Design review of a minibinder against a COQ10 START domain protein

The target is Coenzyme Q-binding protein COQ10 START domain-containing protein.

Target sequence: MEDVSSSLVETVDVEAPVEVTWALWSDVTRWPQFLSHVQKVAVIDDRTFSWWLALPGADKVFTAELTELVPQERIAWRTMGGVEHAGVVTFHHTGAATSRVALQIEYHPQGFVEHLGALTNLDSALANYDLGEFQRMAEEAVGTD

Starting binder sequence: SERRLVRRTERLYRRFRRAVRRGDVDEARRALTRAIETFNELKEAGVLPSNPDAIRIAEAFIREGINTPPLLPLLYALYVLFQ

Backbone model:
Amino acid sequence: MEDVSSSLVETVDVEAPVEVTWALWSDVTRWPQFLSHVQKVAVIDDRTFSWWLALPGADKVFTAELTELVPQERIAWRTMGGVEHAGVVTFHHTGAATSRVALQIEYHPQGFVEHLGALTNLDSALANYDLGEFQRMAEEAVGTD
Amino acid sequence: SERRLVRRTERLYRRFRRAVRRGDVDEARRALTRAIETFNELKEAGVLPSNPDAIRIAEAFIREGINTPPLLPLLYALYVLFQ
Repeated sequence: MEDVSSSLVETVDVEAPVEVTWALWSDVTRWPQFLSHVQKVAVIDDRTFSWWLALPGADKVFTAELTELVPQERIAWRTMGGVEHAGVVTFHHTGAATSRVALQIEYHPQGFVEHLGALTNLDSALANYDLGEFQRMAEEAVGTD
Repeated sequence: SERRLVRRTERLYRRFRRAVRRGDVDEARRALTRAIETFNELKEAGVLPSNPDAIRIAEAFIREGINTPPLLPLLYALYVLFQ
């Protein structure tokens, strides 16, 4: 039996030091600025937050929990309700003013089991798209002082 | 009715497909947005995620749009409606 956890890993090299890339990811209220499927975030407590899916014509809100928070190394979370997933971002120093950010998502899709392949490709495509936006945002932050 | 809403998503898919194939991303986004709203009406009516025609049409949107990066957030939103 194939154990299909839908798992992806996307990486981006960023012309910004790890302090900058960490600062953007570790503040969940900034996620709407670079995670295109996140409309807004409301902090519940130091490890728990709500987030709204960017969904035309309806409100869809999820609860998420930060499960790891290791400064400048790692942030991990889990989202409940609807599509349950866990995410991990790792941060790597690559030079004096550069870093590499890796995003890994694991989720358990429901519904269209027959088309898991297409849905896996969608997650990878979205992750890559969002990491590109993140890269641009982090590099702009360095450039503007 | 459920059947009318499903037919609307199919018409919106044809509109979306034409827009994607001619590179009209703004029109594709508009068609997809309206489709998502219609799929949400189907969900509120208790039809999703089990209706096979709605599933087939939603999958068609995803296959058609997945290689057009600006459409990806809306395609993901569509996927989430079926969870």

All structures and outcomes here are computed predictions, and none has been tested by experiment.

1. The first candidate makes two substitutions in the starting design: I36Y in helix 2, where isoleucine touches target P56, and F82Y in helix 4, where phenylalanine meets target F112. Relative to the start, this variant is predicted to bind worse, so the start remains the incumbent. Y36 lies against target L55, which binder L81 no longer reaches. Y82 only grazes target V113, which binder Q83 now contacts. Either tyrosine could be disturbing the hydrophobic fit.

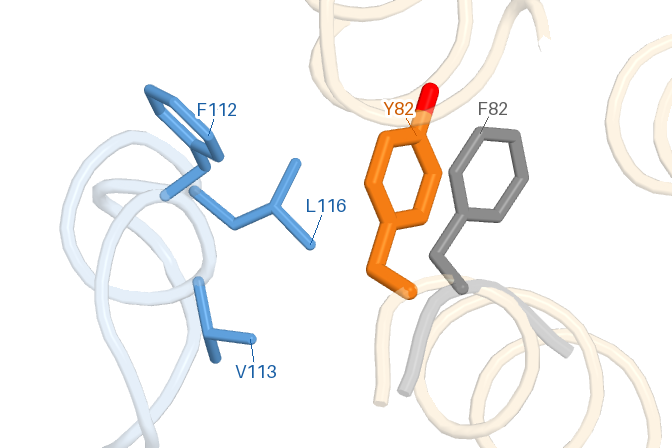
F82Y beside target F112, V113 and L116, with the old side chain in gray, the new one in orange and target residues in blue. These views use one predicted model apiece and draw its polar contacts as dashes; a bond that most other predictions lack is treated as absent in the text.

2. Q83V changes the binder's last residue, which rests on target V83 and hydrogen-bonds to the backbone of target Q110. The variant's predicted affinity is maintained, and the incumbent stays. The new valine keeps the contact with target V83 but lacks the hydrogen bond, suggesting that this bond contributes little.

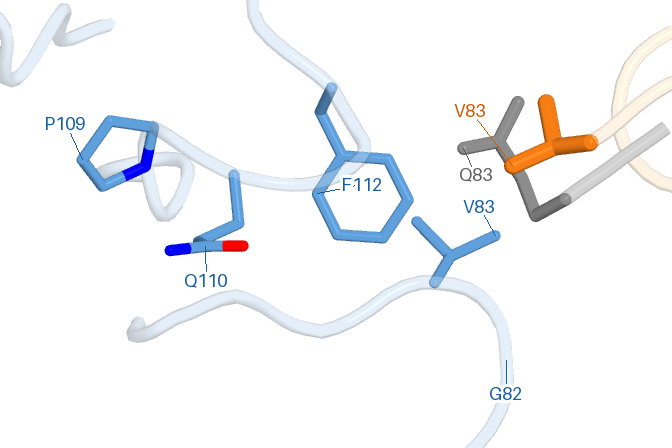
Q83V with target V83, P109, Q110 and F112.

3. P69I replaces a proline early in helix 4 that sits against target Y129. This binder is predicted to bind more weakly than the incumbent and is set aside. Isoleucine still touches Y129, so the contacts do not explain the loss. Proline's constrained backbone may help to shape the start of the helix.

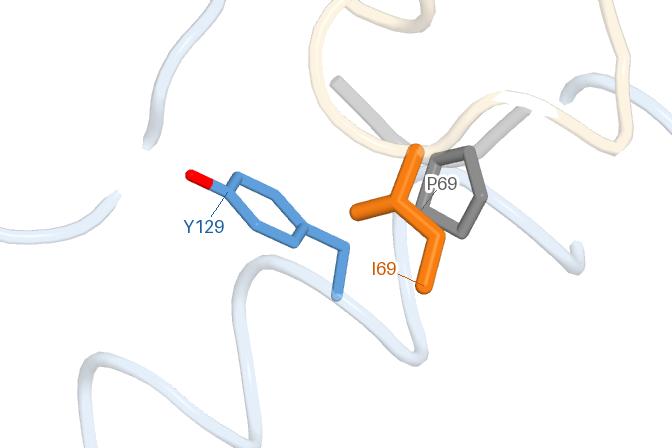
P69I next to target Y129.

4. I66L in helix 3 comes with L75F in helix 4. Both original residues touch target L122, and I66 also reaches target N121. Together the substitutions are expected to lower affinity, and neither is kept. Both new side chains meet L122, but position 66 loses N121. That loss or crowding by the phenylalanine ring could be responsible.

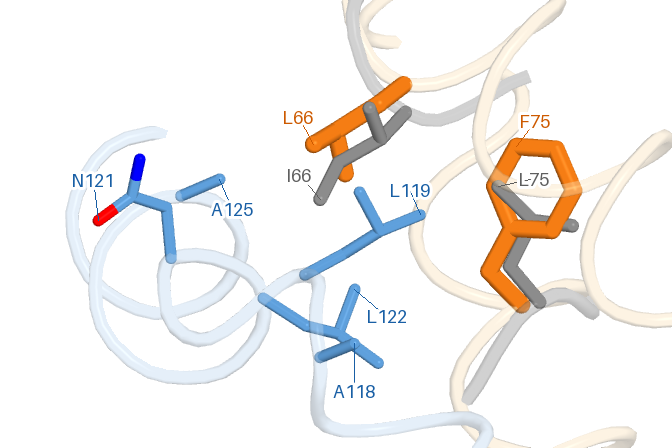
I66L and L75F around target N121 and L122.

5. L72F and Y76Q both alter helix 4, where L72 lies against target A125, L126 and Y129, and Y76 against target H37, L53 and L126. Relative to the incumbent, this candidate is predicted to bind far worse and is dropped. It cannot be placed reliably on the target, so its contacts are unknown. Enlarging the leucine, trading the aromatic ring for a polar amide, or both may disrupt a largely hydrophobic patch.

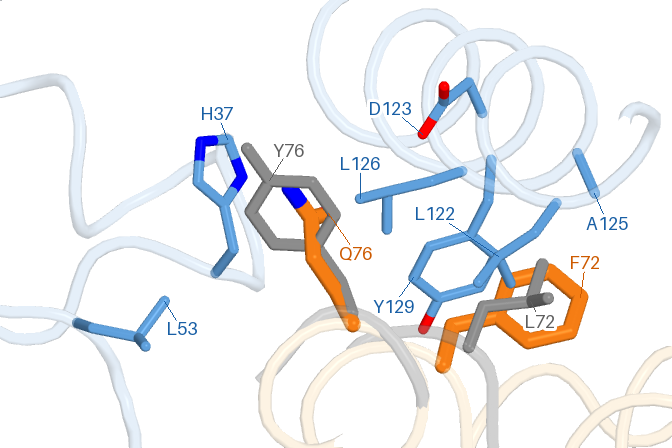
L72F and Y76Q with target H37, L53, A125, L126 and Y129.

6. I62V in helix 3 is paired with Y79V in helix 4. The isoleucine contacts target L122 and the tyrosine target L119. The variant's predicted affinity increases, and it becomes the incumbent. V62 touches target A118 and L122, while V79 touches L119 and L122. Smaller hydrophobic side chains may let this helical part of the target settle closer, although neither substitution can be credited alone.

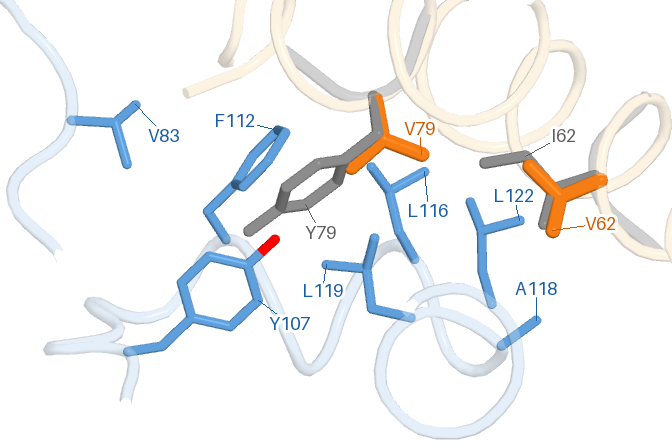
I62V and Y79V near target A118, L119 and L122.

7. L75T replaces a helix 4 leucine that leans on target L122. In the prediction, this binder binds more weakly than the incumbent, so L75 stays. Threonine still reaches L122, but a shorter side chain bearing a hydroxyl is probably a poorer partner for that nonpolar residue.

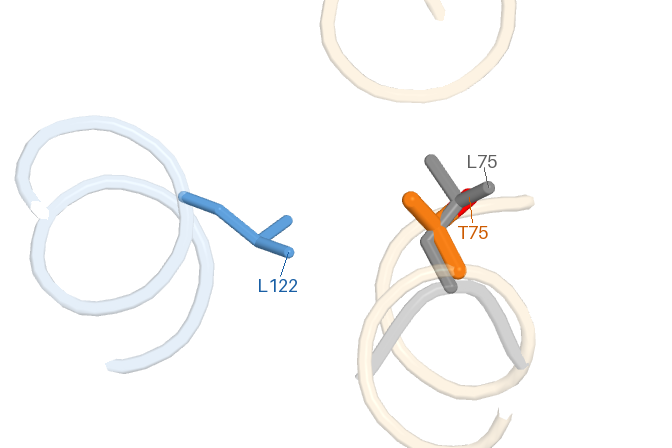
L75T beside target L122.

8. I55Q changes a helix 3 residue that touches target F112 in the starting design but has no consistent partner in the incumbent. The substitution is expected to raise affinity, and it joins I62V and Y79V in the new incumbent. Q55 rests against F112. Glutamine is longer and more flexible than isoleucine, which may let it reach the ring while leaving its amide exposed to water.

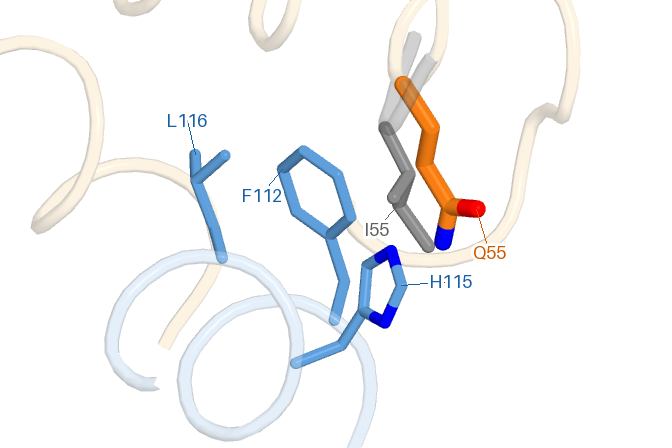
I55Q with target F112, H115 and L116.

9. Y76T removes the helix 4 ring that spans target H37, L53 and L126. Relative to the incumbent, this candidate is expected to bind worse and is not kept. Threonine retains only L126, apparently being too short to bridge the three residues. This suggests that losing the tyrosine also accounts for some of the decline in candidate 5.

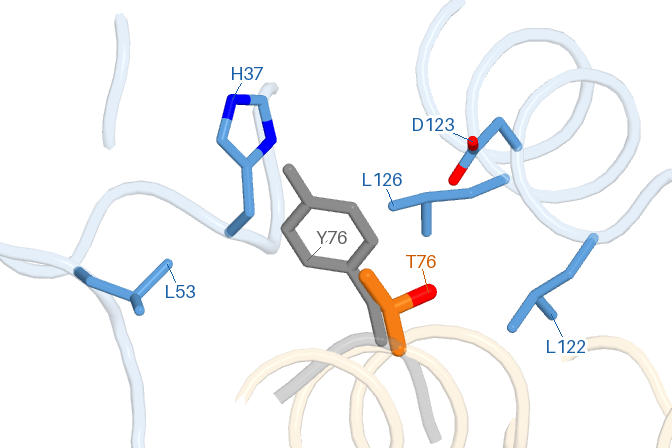
Y76T among target H37, L53 and L126.

10. V47A alters a binder loop residue with no lasting target contact, and Q83F replaces the terminal glutamine, which now touches target V83 and V113. The variant's predicted affinity decreases sharply, and both substitutions are discarded. No dependable bound arrangement emerges. The phenylalanine may be too bulky for its site, but an effect of V47A on the binder's fold cannot be excluded.

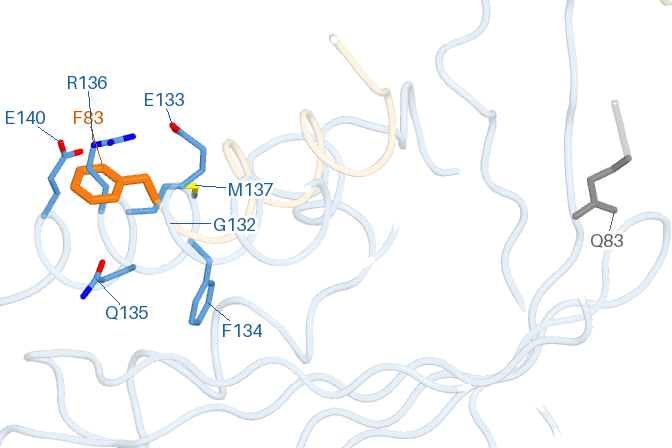
Q83F laid onto the earlier design's pose, with target G132 through M137 and E140.

11. E37I replaces a helix 2 glutamate that lies against target P56. This binder is predicted to bind about as strongly as the incumbent, which keeps E37. Isoleucine makes the same contact, so the proline probably needs only some nearby hydrocarbon, which either side chain can supply.

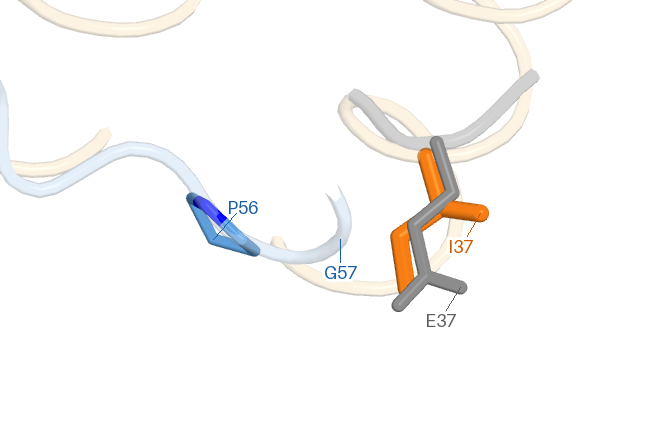
E37I beside target P56 and G57.

12. F82L exchanges the helix 4 phenylalanine that meets target F112 for an aliphatic residue. It is expected to lower affinity and is not adopted. Leucine still touches F112, and binder V79 gains contacts with target Y107 and L119, evidently without compensating. Phenylalanine may simply fit best against F112, since the tyrosine in candidate 1 loses that contact despite being aromatic.

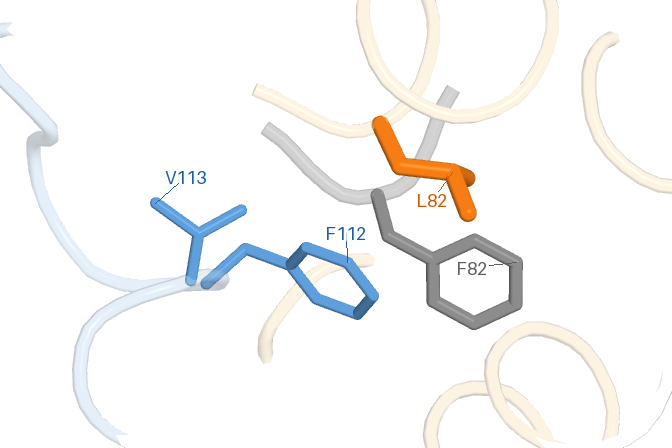
F82L with target F112 and V113.

13. I36T puts a smaller, more polar residue in helix 2, where isoleucine contacts target P56. Relative to the incumbent, this candidate is predicted to bind about the same, and I36 is retained. Threonine also touches P56. Its similarly branched shape seems sufficient for this contact, whereas the larger tyrosine of candidate 1 moves to target L55.

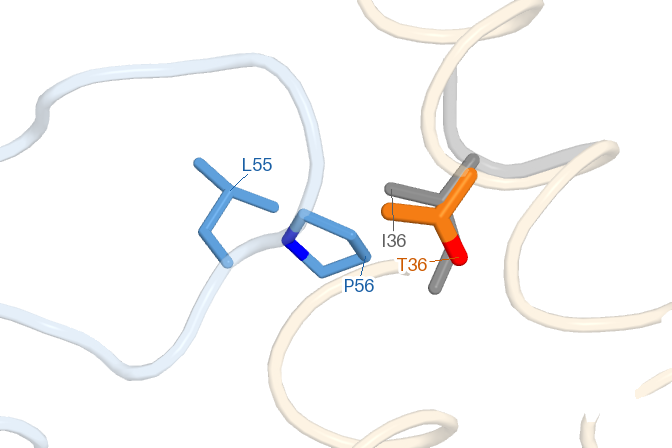
I36T near target L55 and P56.

14. P69Y and P70I replace consecutive prolines early in helix 4. P69 sits against target Y129, which P70 only brushes. The variant's computed affinity decreases greatly, and the incumbent stands. Its position on the target is too uncertain to assign contacts. As with P69I, the loss of proline may change the local backbone, though the share due to each substitution is unknown.

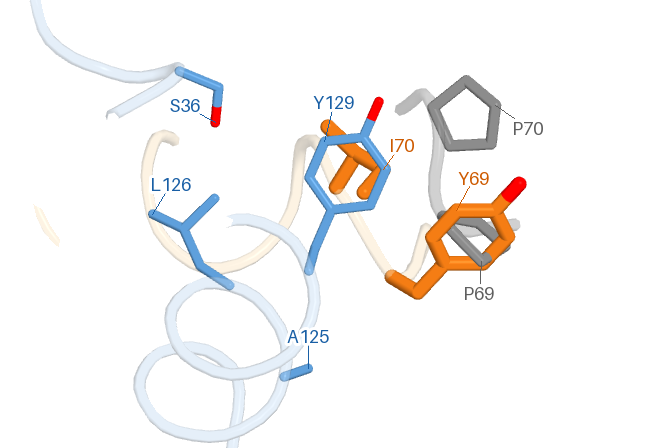
P69Y and P70I laid onto the earlier design's pose, with target S36, A125, L126 and Y129.

15. V62Y introduces a large ring into helix 3, where valine now contacts target L116 and T120. This binder is modelled as binding more weakly than the incumbent, so V62 stays. Tyrosine touches target L116 and L122, while binder L75 loses its hold on L122. The ring probably displaces a useful neighbor in a space better suited to a compact residue.

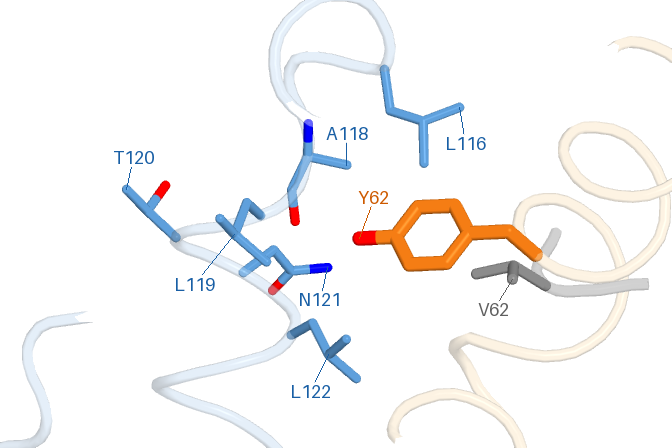
V62Y among target L116, T120 and L122.

16. Q55V shortens the helix 3 side chain that reaches target F112. The substitution is expected to lower affinity and is left out. Valine finds no stable partner on the target, although binder A77 picks up target L53. Together with the earlier isoleucine, this suggests that short, branched residues here struggle to reach F112 once V62 and V79 are present.

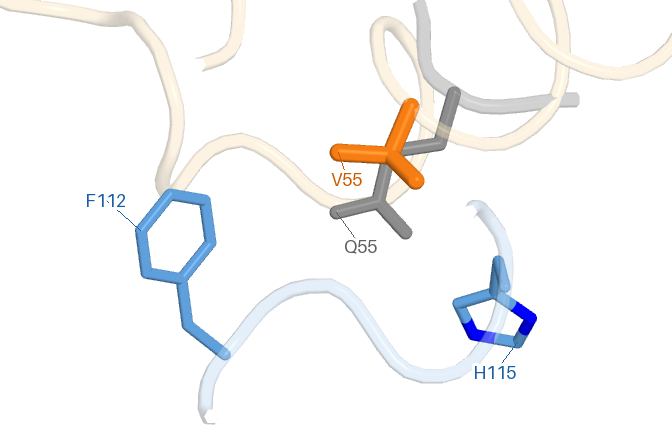
Q55V with target F112 and H115.

17. E59A in helix 3 is combined with Q83A at the terminus. E59 lies along target F112 and L116, and Q83 against target V83 and V113. Relative to the incumbent, this variant is predicted to bind worse and is not carried forward. Each alanine only skims the same partners, while binder N40 gains target A58 and binder V80 gains target F62. Reduced packing at either shortened position could explain the result.

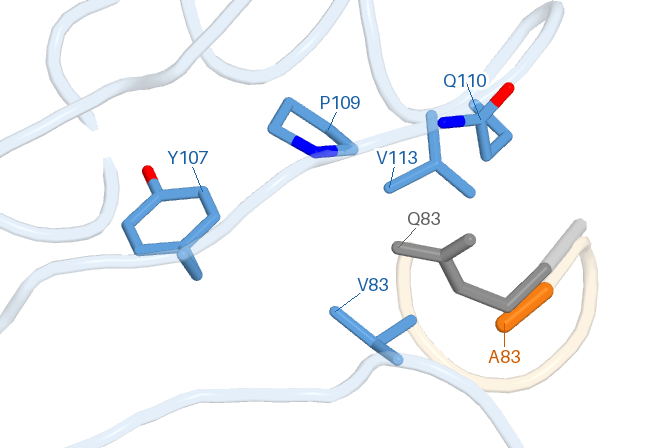
Q83A with target V83, Q110 and V113.

18. P73V replaces a helix 4 proline that contacts target S36 and L126. The variant's predicted affinity decreases steeply, and P73 is kept. Valine meets target H37 instead, and the binder shifts, separating its I36 from target P56 and its L81 from target L55. The compact proline probably helps seat the helix, so replacing it affects distant contacts too.

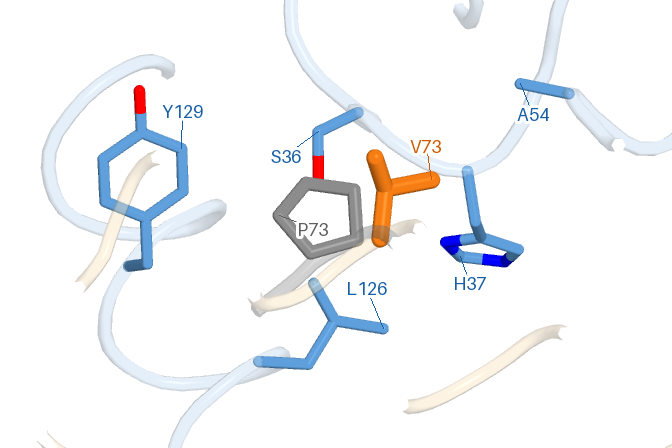
P73V near target S36, H37 and L126.

19. Q55E swaps the helix 3 glutamine on target F112 for an acid of nearly the same shape. It is expected to lower affinity severely, and the incumbent is unchanged. No trustworthy placement is obtained, so contacts offer no explanation. Length alone appears insufficient, and a negative charge may be unfavorable beside the aromatic ring or near binder E59.

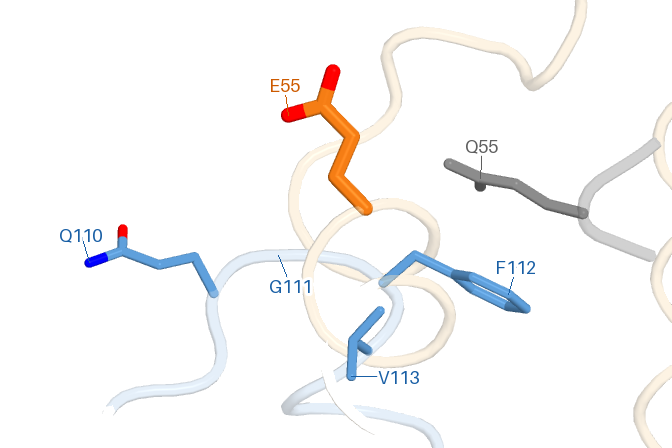
Q55E laid onto the earlier design's pose, with target Q110, G111, F112 and V113.

The best design carries I55Q, I62V and Y79V. It is predicted to bind far better than the start, and its interface is modelled with confidence.

Final binder sequence: SERRLVRRTERLYRRFRRAVRRGDVDEARRALTRAIETFNELKEAGVLPSNPDAQRIAEAFVREGINTPPLLPLLYALVVLFQ

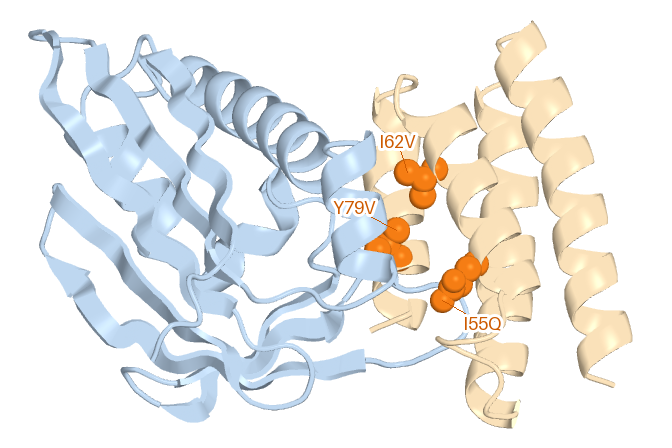
The whole final complex, with the target in pale blue, the binder in pale orange and side chains that differ from the start as orange spheres.

The predictions favor a mainly hydrophobic interface carried by binder helix 4. There, L72 and the large ring of Y76 share target L126, with Y76 extending to target H37 and L53. Leucine is preferred at binder position 75, against target L122, and phenylalanine at 82, against target F112. Prolines are favored at 69 and especially 73, probably for their geometry as well as their contacts.

Facing the target's helical stretch from F112 to L122, the predictions favor compact valines at binder positions 62 and 79, supported as a pair, and a long, neutral glutamine at 55. Binder positions 36, 37 and 83 are more permissive, accepting threonine, isoleucine and valine respectively without a clear predicted gain or loss.

The changes to avoid, by these predictions, are a negative charge or a short branched residue at binder position 55, a bulky ring at 62, a small polar residue at 75 or 76, and replacement of F82 or the interface prolines. Added aromatic residues at 36, 72, 75 and 83 also warrant caution, although each appears only alongside another substitution.